# Shaping an antibody against an acidic patch on a copper-binding protein

A surface crowded with carboxylates poses a chemical problem: those groups are comfortable in water, and a binder that covers them must make up for the water it displaces. This site on a copper-binding protein from Erythrobacter aureus combined an acidic helix with strands bearing both polar and hydrophobic side chains. The binder was an antibody Fv. None of these antibodies was made or tested, so every structure and binding effect is a prediction.

Target sequence: MTNARRFSPIFVATVTPASIATGTAKNGNDYAKMQGATVQQDGKADKTMTVMAFGDQHAEVADHLIEGQPVDLAVQYDGGSLKVIGLPRAKAA

Starting antibody: VH: EVQLVQSGAEVKKPGSSVKVSCKASGGDTSLKTISWVRQAPGQGLEWMGGYKRVNDTRNYAQKFQGRVTITADESTSTAYMELSSLRSEDTAVYYCARRPLLYYDPGKYNGGQLAYWGQGTLVTVSS VL: DIQMTQSPSSLSASVGDRVTITCRASQSVDSQLNWYQQKPGKAPKLLIYDASNLQSGVPSRFSGSGSGTDFTLTISSLQPEDFATYYCQQSYSVIRTFGQGTKLEIK

This is the structural model for those sequences.
Amino acid sequence: MTNARRFSPIFVATVTPASIATGTAKNGNDYAKMQGATVQQDGKADKTMTVMAFGDQHAEVADHLIEGQPVDLAVQYDGGSLKVIGLPRAKAA
Amino acid sequence: EVQLVQSGAEVKKPGSSVKVSCKASGGDTSLKTISWVRQAPGQGLEWMGGYKRVNDTRNYAQKFQGRVTITADESTSTAYMELSSLRSEDTAVYYCARRPLLYYDPGKYNGGQLAYWGQGTLVTVSS
Amino acid sequence: DIQMTQSPSSLSASVGDRVTITCRASQSVDSQLNWYQQKPGKAPKLLIYDASNLQSGVPSRFSGSGSGTDFTLTISSLQPEDFATYYCQQSYSVIRTFGQGTKLEIK
């Protein structure tokens, strides 16, 4: 078992942030909070959700987060919002 | 797979500075993060500091604050660690190390672990 | 900086033994605790990440457990090639820290 604390599946979504708030947590880790993000997933209706990137995940994806610009992210549900796990693997050509 | 290749061993006098390079090649060569870790002879690992490309941020362990500078050159995929005001106690092997890329991969969860290490650079400080 | 304390500092054990090494953090690091093996003259090798996840290519006799402040690395049946020094390392804080190491000698 690779991580005993993970209960929700990880999936790829196209995320379009409406606004991005950034900050630094008490432990020194940076984060980005994407409020009102449009979340698109194949075969599902679009959703508006909060999407959060913390620490190393934030450091991995931060260059790709631009208000109004879609980005593909690997995400997981976290209590009514999504947390960023990382970048998706490149699609097969 | 990414490989981290460091510059060669150096012999330095007390009071001088040393700058060690770490070049990423062979895989994803982006320098989104990098860490520097040292190990004095017969001693344990000491995390010195890290670089994050996001906001060009550097974080240093308290012991090294003020003496260490970490830089990165994305055009050459090379990170550098410079340690100034060298003392004999700075004699050590210096490693660069990096977390894996945080891609979705079924059955794996990636975080802040240091999965890739350079070969190490011996810096000897003696008069 | 978060202090990481390993115990024991060293131990000797026989091939086939079950070996347990512990790591204690000065404050909670949630599950963000990693374990490394280092053999003389070599760079450290990642064994366990995020407290309990086995790194690819690491033998299944290695396992990790714990959360918060107390963590354990276990080798279920010690092999001759497991002679090494083992380090824990927290990645919860942006300022990472290693434990002082545990030297494992094979009798």

Residues are numbered sequentially along each chain, without an antibody numbering scheme. Antibody residues are marked heavy or light. Each variant was built on the working design, the best one up to that point.

## 1. Light S31D and N53S

Together, light S31D and N53S were predicted to be harmful. Neither original residue, in CDR-L1 and CDR-L2 respectively, had touched the target consistently, and the variant could not be placed reliably against it. The contacts offered no explanation, and the starting antibody remained the working design.

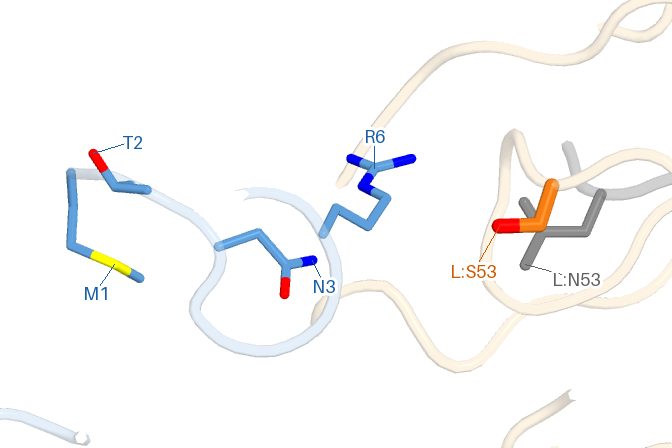
Light N53S with target Met1, Thr2, Asn3 and Arg6, showing the old side chain in gray, the new one in orange and target residues in blue. These views use one predicted model apiece and draw its polar contacts as dashes; some don't hold up in repeat predictions, and the text doesn't count them.

## 2. Light S93A

Computed binding went up with light S93A, which was kept. Serine and alanine at this CDR-L3 position both only grazed target Asn27 and Asn29, so the contacts did not reveal why removing the hydroxyl helped.

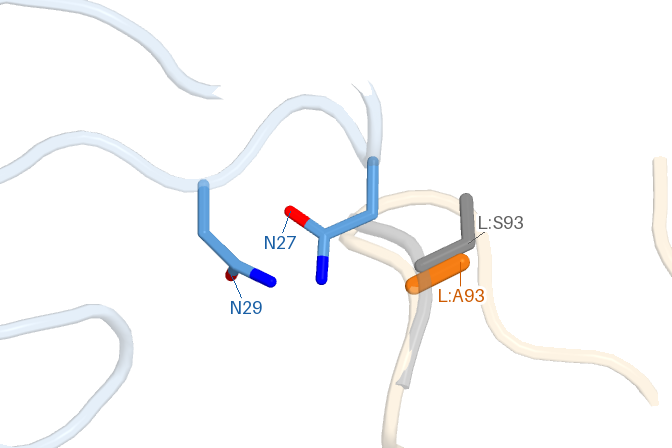
Light S93A beside target Asn27 and Asn29.

## 3. Heavy G111H

Heavy G111H left predicted affinity about the same and was not adopted. In CDR-H3, glycine had brushed target Asp56 and Gln57, while histidine brushed only Asp56. The ring apparently found room but little to do.

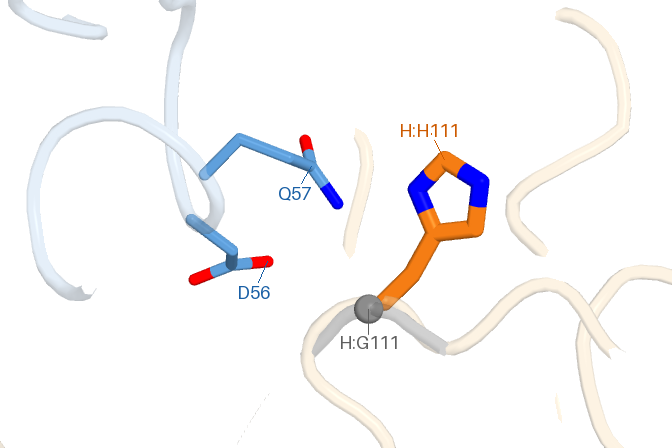
Heavy G111H with target Asp56 and Gln57.

## 4. Heavy K52L and light S31N

The variant carrying heavy K52L and light S31N was predicted to bind far more weakly and was discarded. Heavy Lys52 in CDR-H2 had formed a salt bridge with target Asp30, which leucine cannot do, while light Ser31 had no lasting contact. Losing the charge was a plausible cause, but the mutations came together and the new binding geometry was uncertain.

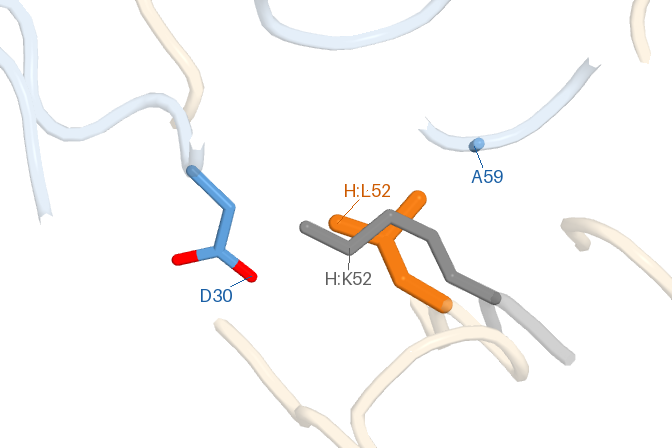
Heavy K52L with target Asp30 and Ala59.

## 5. Heavy V54E

Heavy V54E weakened the modelled interaction, so valine stayed. This CDR-H2 residue had rested against His58, Ala59 and Ala62 on the target helix. Glutamate lost the Ala59 contact and brought a negative charge close to target Asp30, probably trading a snug fit for repulsion.

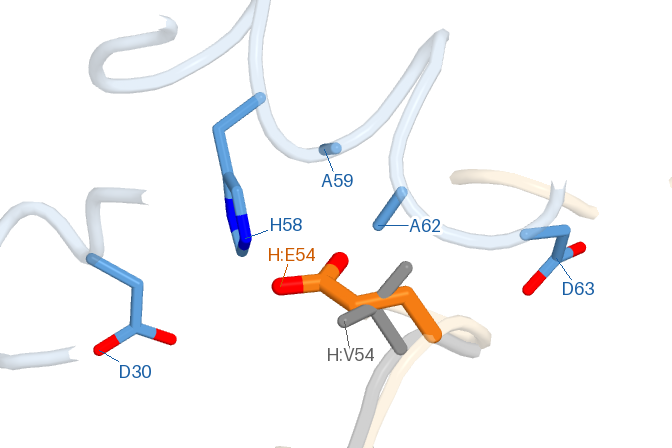
Heavy V54E with target Asp30, His58, Ala59 and Ala62.

## 6. Heavy T57K

Predicted affinity was higher with heavy T57K, which joined the working design. Threonine in CDR-H2 had scarcely reached target Asp30, whereas the longer, positive lysine formed a salt bridge with it. Heavy Asn55 also gained a hydrogen bond to that aspartate. These gains seemingly outweighed the loss of packing between heavy Val54 and target His58.

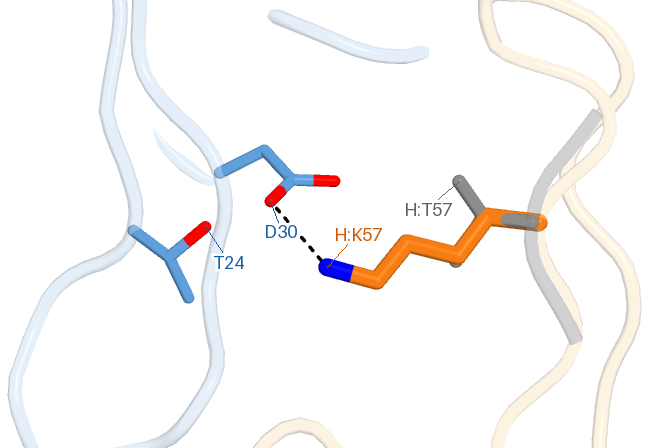
Heavy T57K with target Thr24 and Asp30.

## 7. Heavy N55R

Computed binding went down with heavy N55R, and it was dropped. Asparagine's hydrogen bond to target Asp30 gave way to glancing contacts with target Thr22 and Gly23, and heavy Lys52 came away from target Ala59. Extra positive charge appeared to be of little use without an acidic partner.

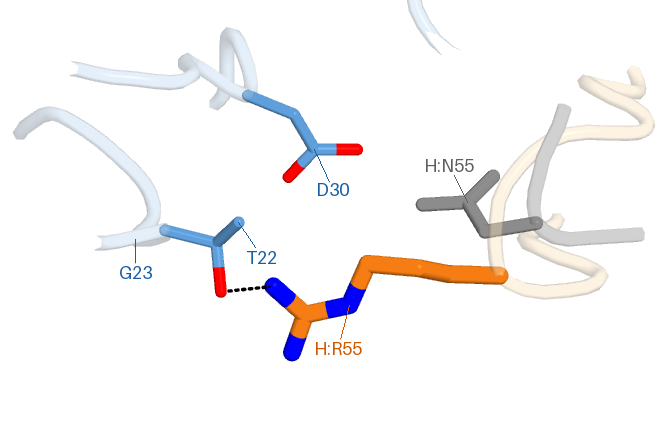
Heavy N55R with target Thr22, Gly23 and Asp30.

## 8. Heavy R99L

Heavy R99L was predicted to be harmful and was not retained. Arginine in CDR-H3 had lain against target Asp56 and formed salt bridges with it and Glu60. Leucine preserved only the packing, presumably leaving those acids less well compensated. Heavy Lys52 also lost its bridge to target Asp30, and heavy Val54 its contact with target Ala59.

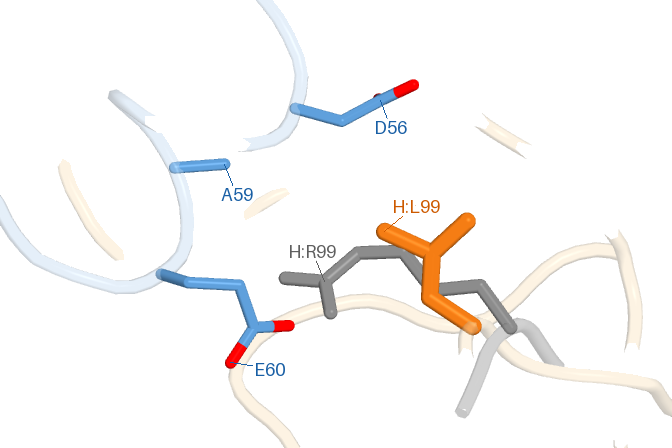
Heavy R99L with target Asp56, Ala59 and Glu60.

## 9. Heavy Y103L and G112P

With heavy Y103L and G112P, the modelled interaction got stronger, and both were carried forward. Tyrosine had leaned on target Leu87 and Arg89, and leucine kept only the latter. Proline packed against target Asp56, replacing glycine's backbone hydrogen bond.

Elsewhere in CDR-H3, heavy Leu102 and Tyr104 gained backbone hydrogen bonds to target Glu60 and Arg89 respectively, and heavy Asp105 settled against that arginine. Heavy Asn110 lost its bond to target Gln57, and in CDR-H2 heavy Lys52 left target Ala59. CDR-H3 may have seated better overall, though neither mutation could be credited alone.

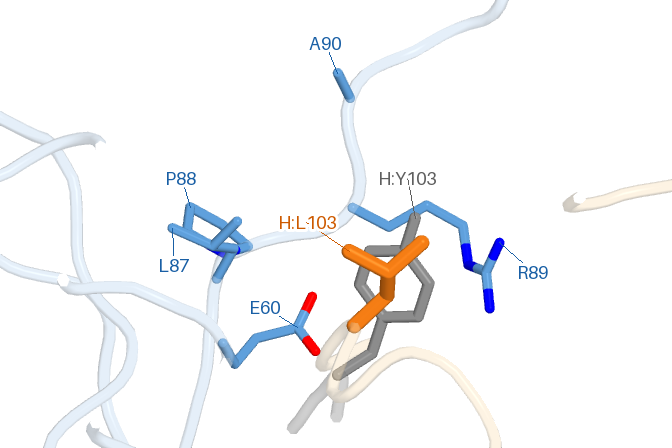
Heavy Y103L with target Glu60, Leu87, Pro88 and Arg89.

## 10. Heavy L101P and P106E

Adding heavy L101P and P106E gave a new working design, predicted to bind more tightly. Heavy position 101 only skimmed target Glu60 before and after. Heavy Glu106 formed a salt bridge with target Lys91, where proline had no regular partner, while heavy Leu102 lost its backbone bond to target Glu60. The new charge pair may have helped, as may relocating a proline within the loop.

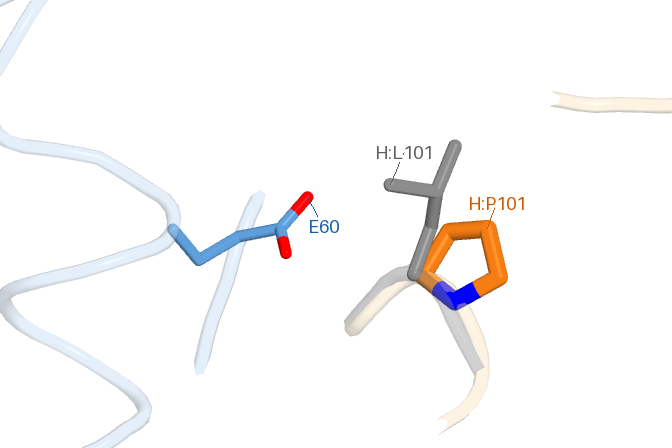
Heavy L101P beside target Glu60.

## 11. Heavy R53Y

Predicted affinity was lower with heavy R53Y, so arginine remained. Its salt bridge from CDR-H2 to target Asp63 disappeared, and neutral tyrosine found no stable replacement, the likely cause. Heavy Lys32 and Arg99 also stopped packing against target Glu60, as did heavy Val54 against target His58.

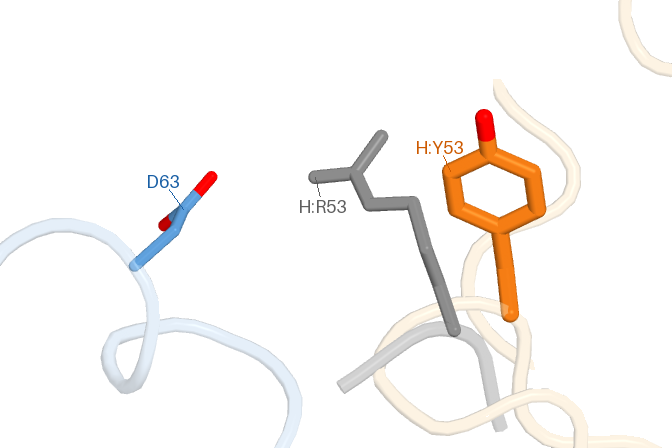
Heavy R53Y with target Asp63.

## 12. Light Y92A

Light Y92A was predicted to be harmless but offered no clear gain, and tyrosine was retained. Alanine gave up the packing against target Asn27 while preserving backbone hydrogen bonds to target Asn27 and Asn29. This CDR-L3 position seemed to work mainly through its backbone.

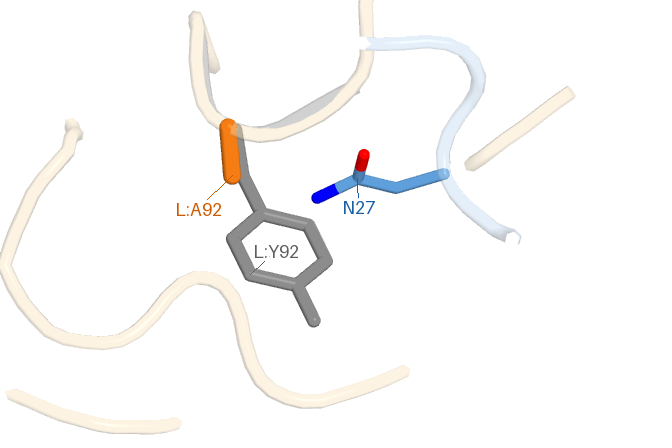
Light Y92A beside target Asn27.

## 13. Heavy Q113G and light Y49W

Heavy Q113G and light Y49W were jointly predicted to be helpful and entered the working design. Neither position, in CDR-H3 and the light framework respectively, held a persistent target contact before or after. Heavy Tyr109 even lost hydrogen bonds to target Gln57 and the Ile85 backbone. The contacts left this gain unexplained.

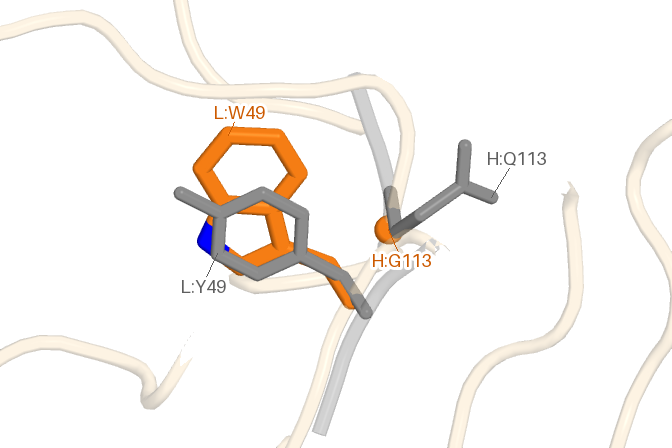
Heavy Q113G and light Y49W, with no target residue near enough to draw.

## 14. Heavy L103Y and Y109I

The modelled interaction got weaker with heavy L103Y and Y109I, and neither was kept. Heavy Leu103 by then rested on target Leu87, and restoring tyrosine added contact with Arg89. Heavy Tyr109 had spanned target Ile10 and Ile85, but isoleucine reached only Ile85. Poorer hydrophobic coverage may have mattered, although the mutations' effects could not be separated.

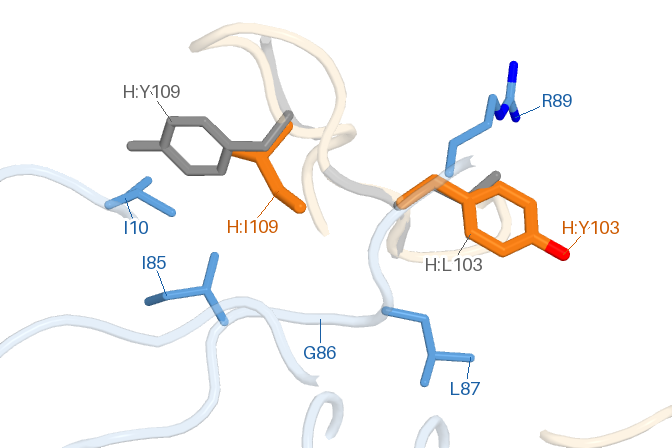
Heavy Y109I and L103Y with target Ile10, Ile85, Leu87 and Arg89.

## 15. Heavy T33S and L102D

Computed binding went down sharply with heavy T33S and L102D, leaving the working design unchanged. Serine in CDR-H1 lost threonine's faint contacts with target Asp56 and Ala59. Heavy Leu102 had nestled against target Asp56, Gln57 and Glu60, with backbone hydrogen bonds to Glu60 and Leu87. Aspartate lost all of this and put its negative charge near target Glu60.

Heavy Lys32 also lost its bridge to target Glu60, heavy Leu103 left target Leu87, and light Val94 left target Asn29. New contacts from heavy Lys52 to target Asp56 and Ala59 did not compensate. L102D was the likelier cause, though it was never tried alone.

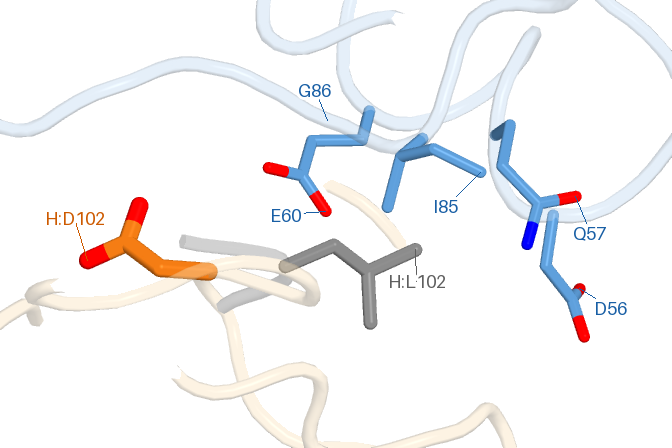
Heavy L102D with target Asp56, Gln57 and Glu60.

## The resulting antibody

Variant 13 was the best overall, with predicted affinity far higher than at the start and a confidently modelled interface. It carried heavy T57K, L101P, Y103L, P106E, G112P and Q113G, plus light Y49W and S93A.

Final antibody: VH: EVQLVQSGAEVKKPGSSVKVSCKASGGDTSLKTISWVRQAPGQGLEWMGGYKRVNDKRNYAQKFQGRVTITADESTSTAYMELSSLRSEDTAVYYCARRPPLLYDEGKYNGPGLAYWGQGTLVTVSS VL: DIQMTQSPSSLSASVGDRVTITCRASQSVDSQLNWYQQKPGKAPKLLIWDASNLQSGVPSRFSGSGSGTDFTLTISSLQPEDFATYYCQQSYAVIRTFGQGTKLEIK

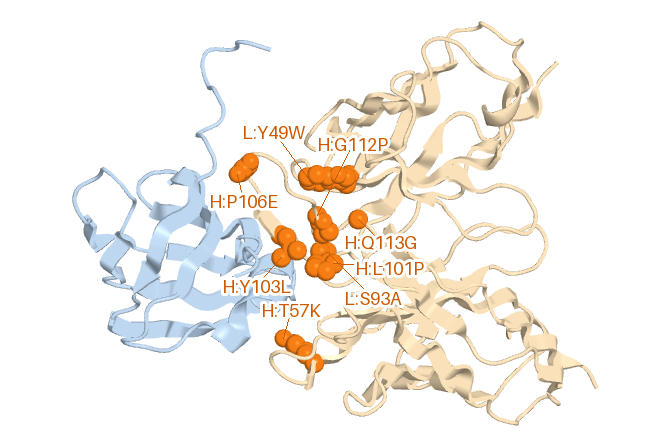
The whole final complex, with the target pale blue, the antibody pale orange and side chains that differ from the start as orange spheres.

## What this target wants from a binder

The predictions favored positive side chains placed directly against the target's acids: heavy Lys57 at Asp30, heavy Arg53 at Asp63, and heavy Arg99 at Asp56 and Glu60. Heavy Lys32 and light Arg96 added salt bridges but were never varied. Heavy Lys52 and Asn55 supplied hydrogen bonds to target Asn29 and Asp30 respectively.

The favored models also placed hydrophobic heavy Val54 and Leu102 against the helix, and aromatic heavy Tyr104 and Tyr109 on the nonpolar patch around target Ile10. Backbone hydrogen bonds tied CDR-H3 to target Leu87 and Arg89, and CDR-L3 to target Asn27 and Asn29, where the light Tyr92 ring appeared dispensable. The mutations adopted in pairs were supported only as pairs.

The predictions argued against removing paired positive charges, trading a fitted hydrogen bond for an unpaired arginine, or introducing acids near target Asp30 and Glu60. Negative charge appeared better suited to the target's basic edge, where heavy Asp105 met target Arg89.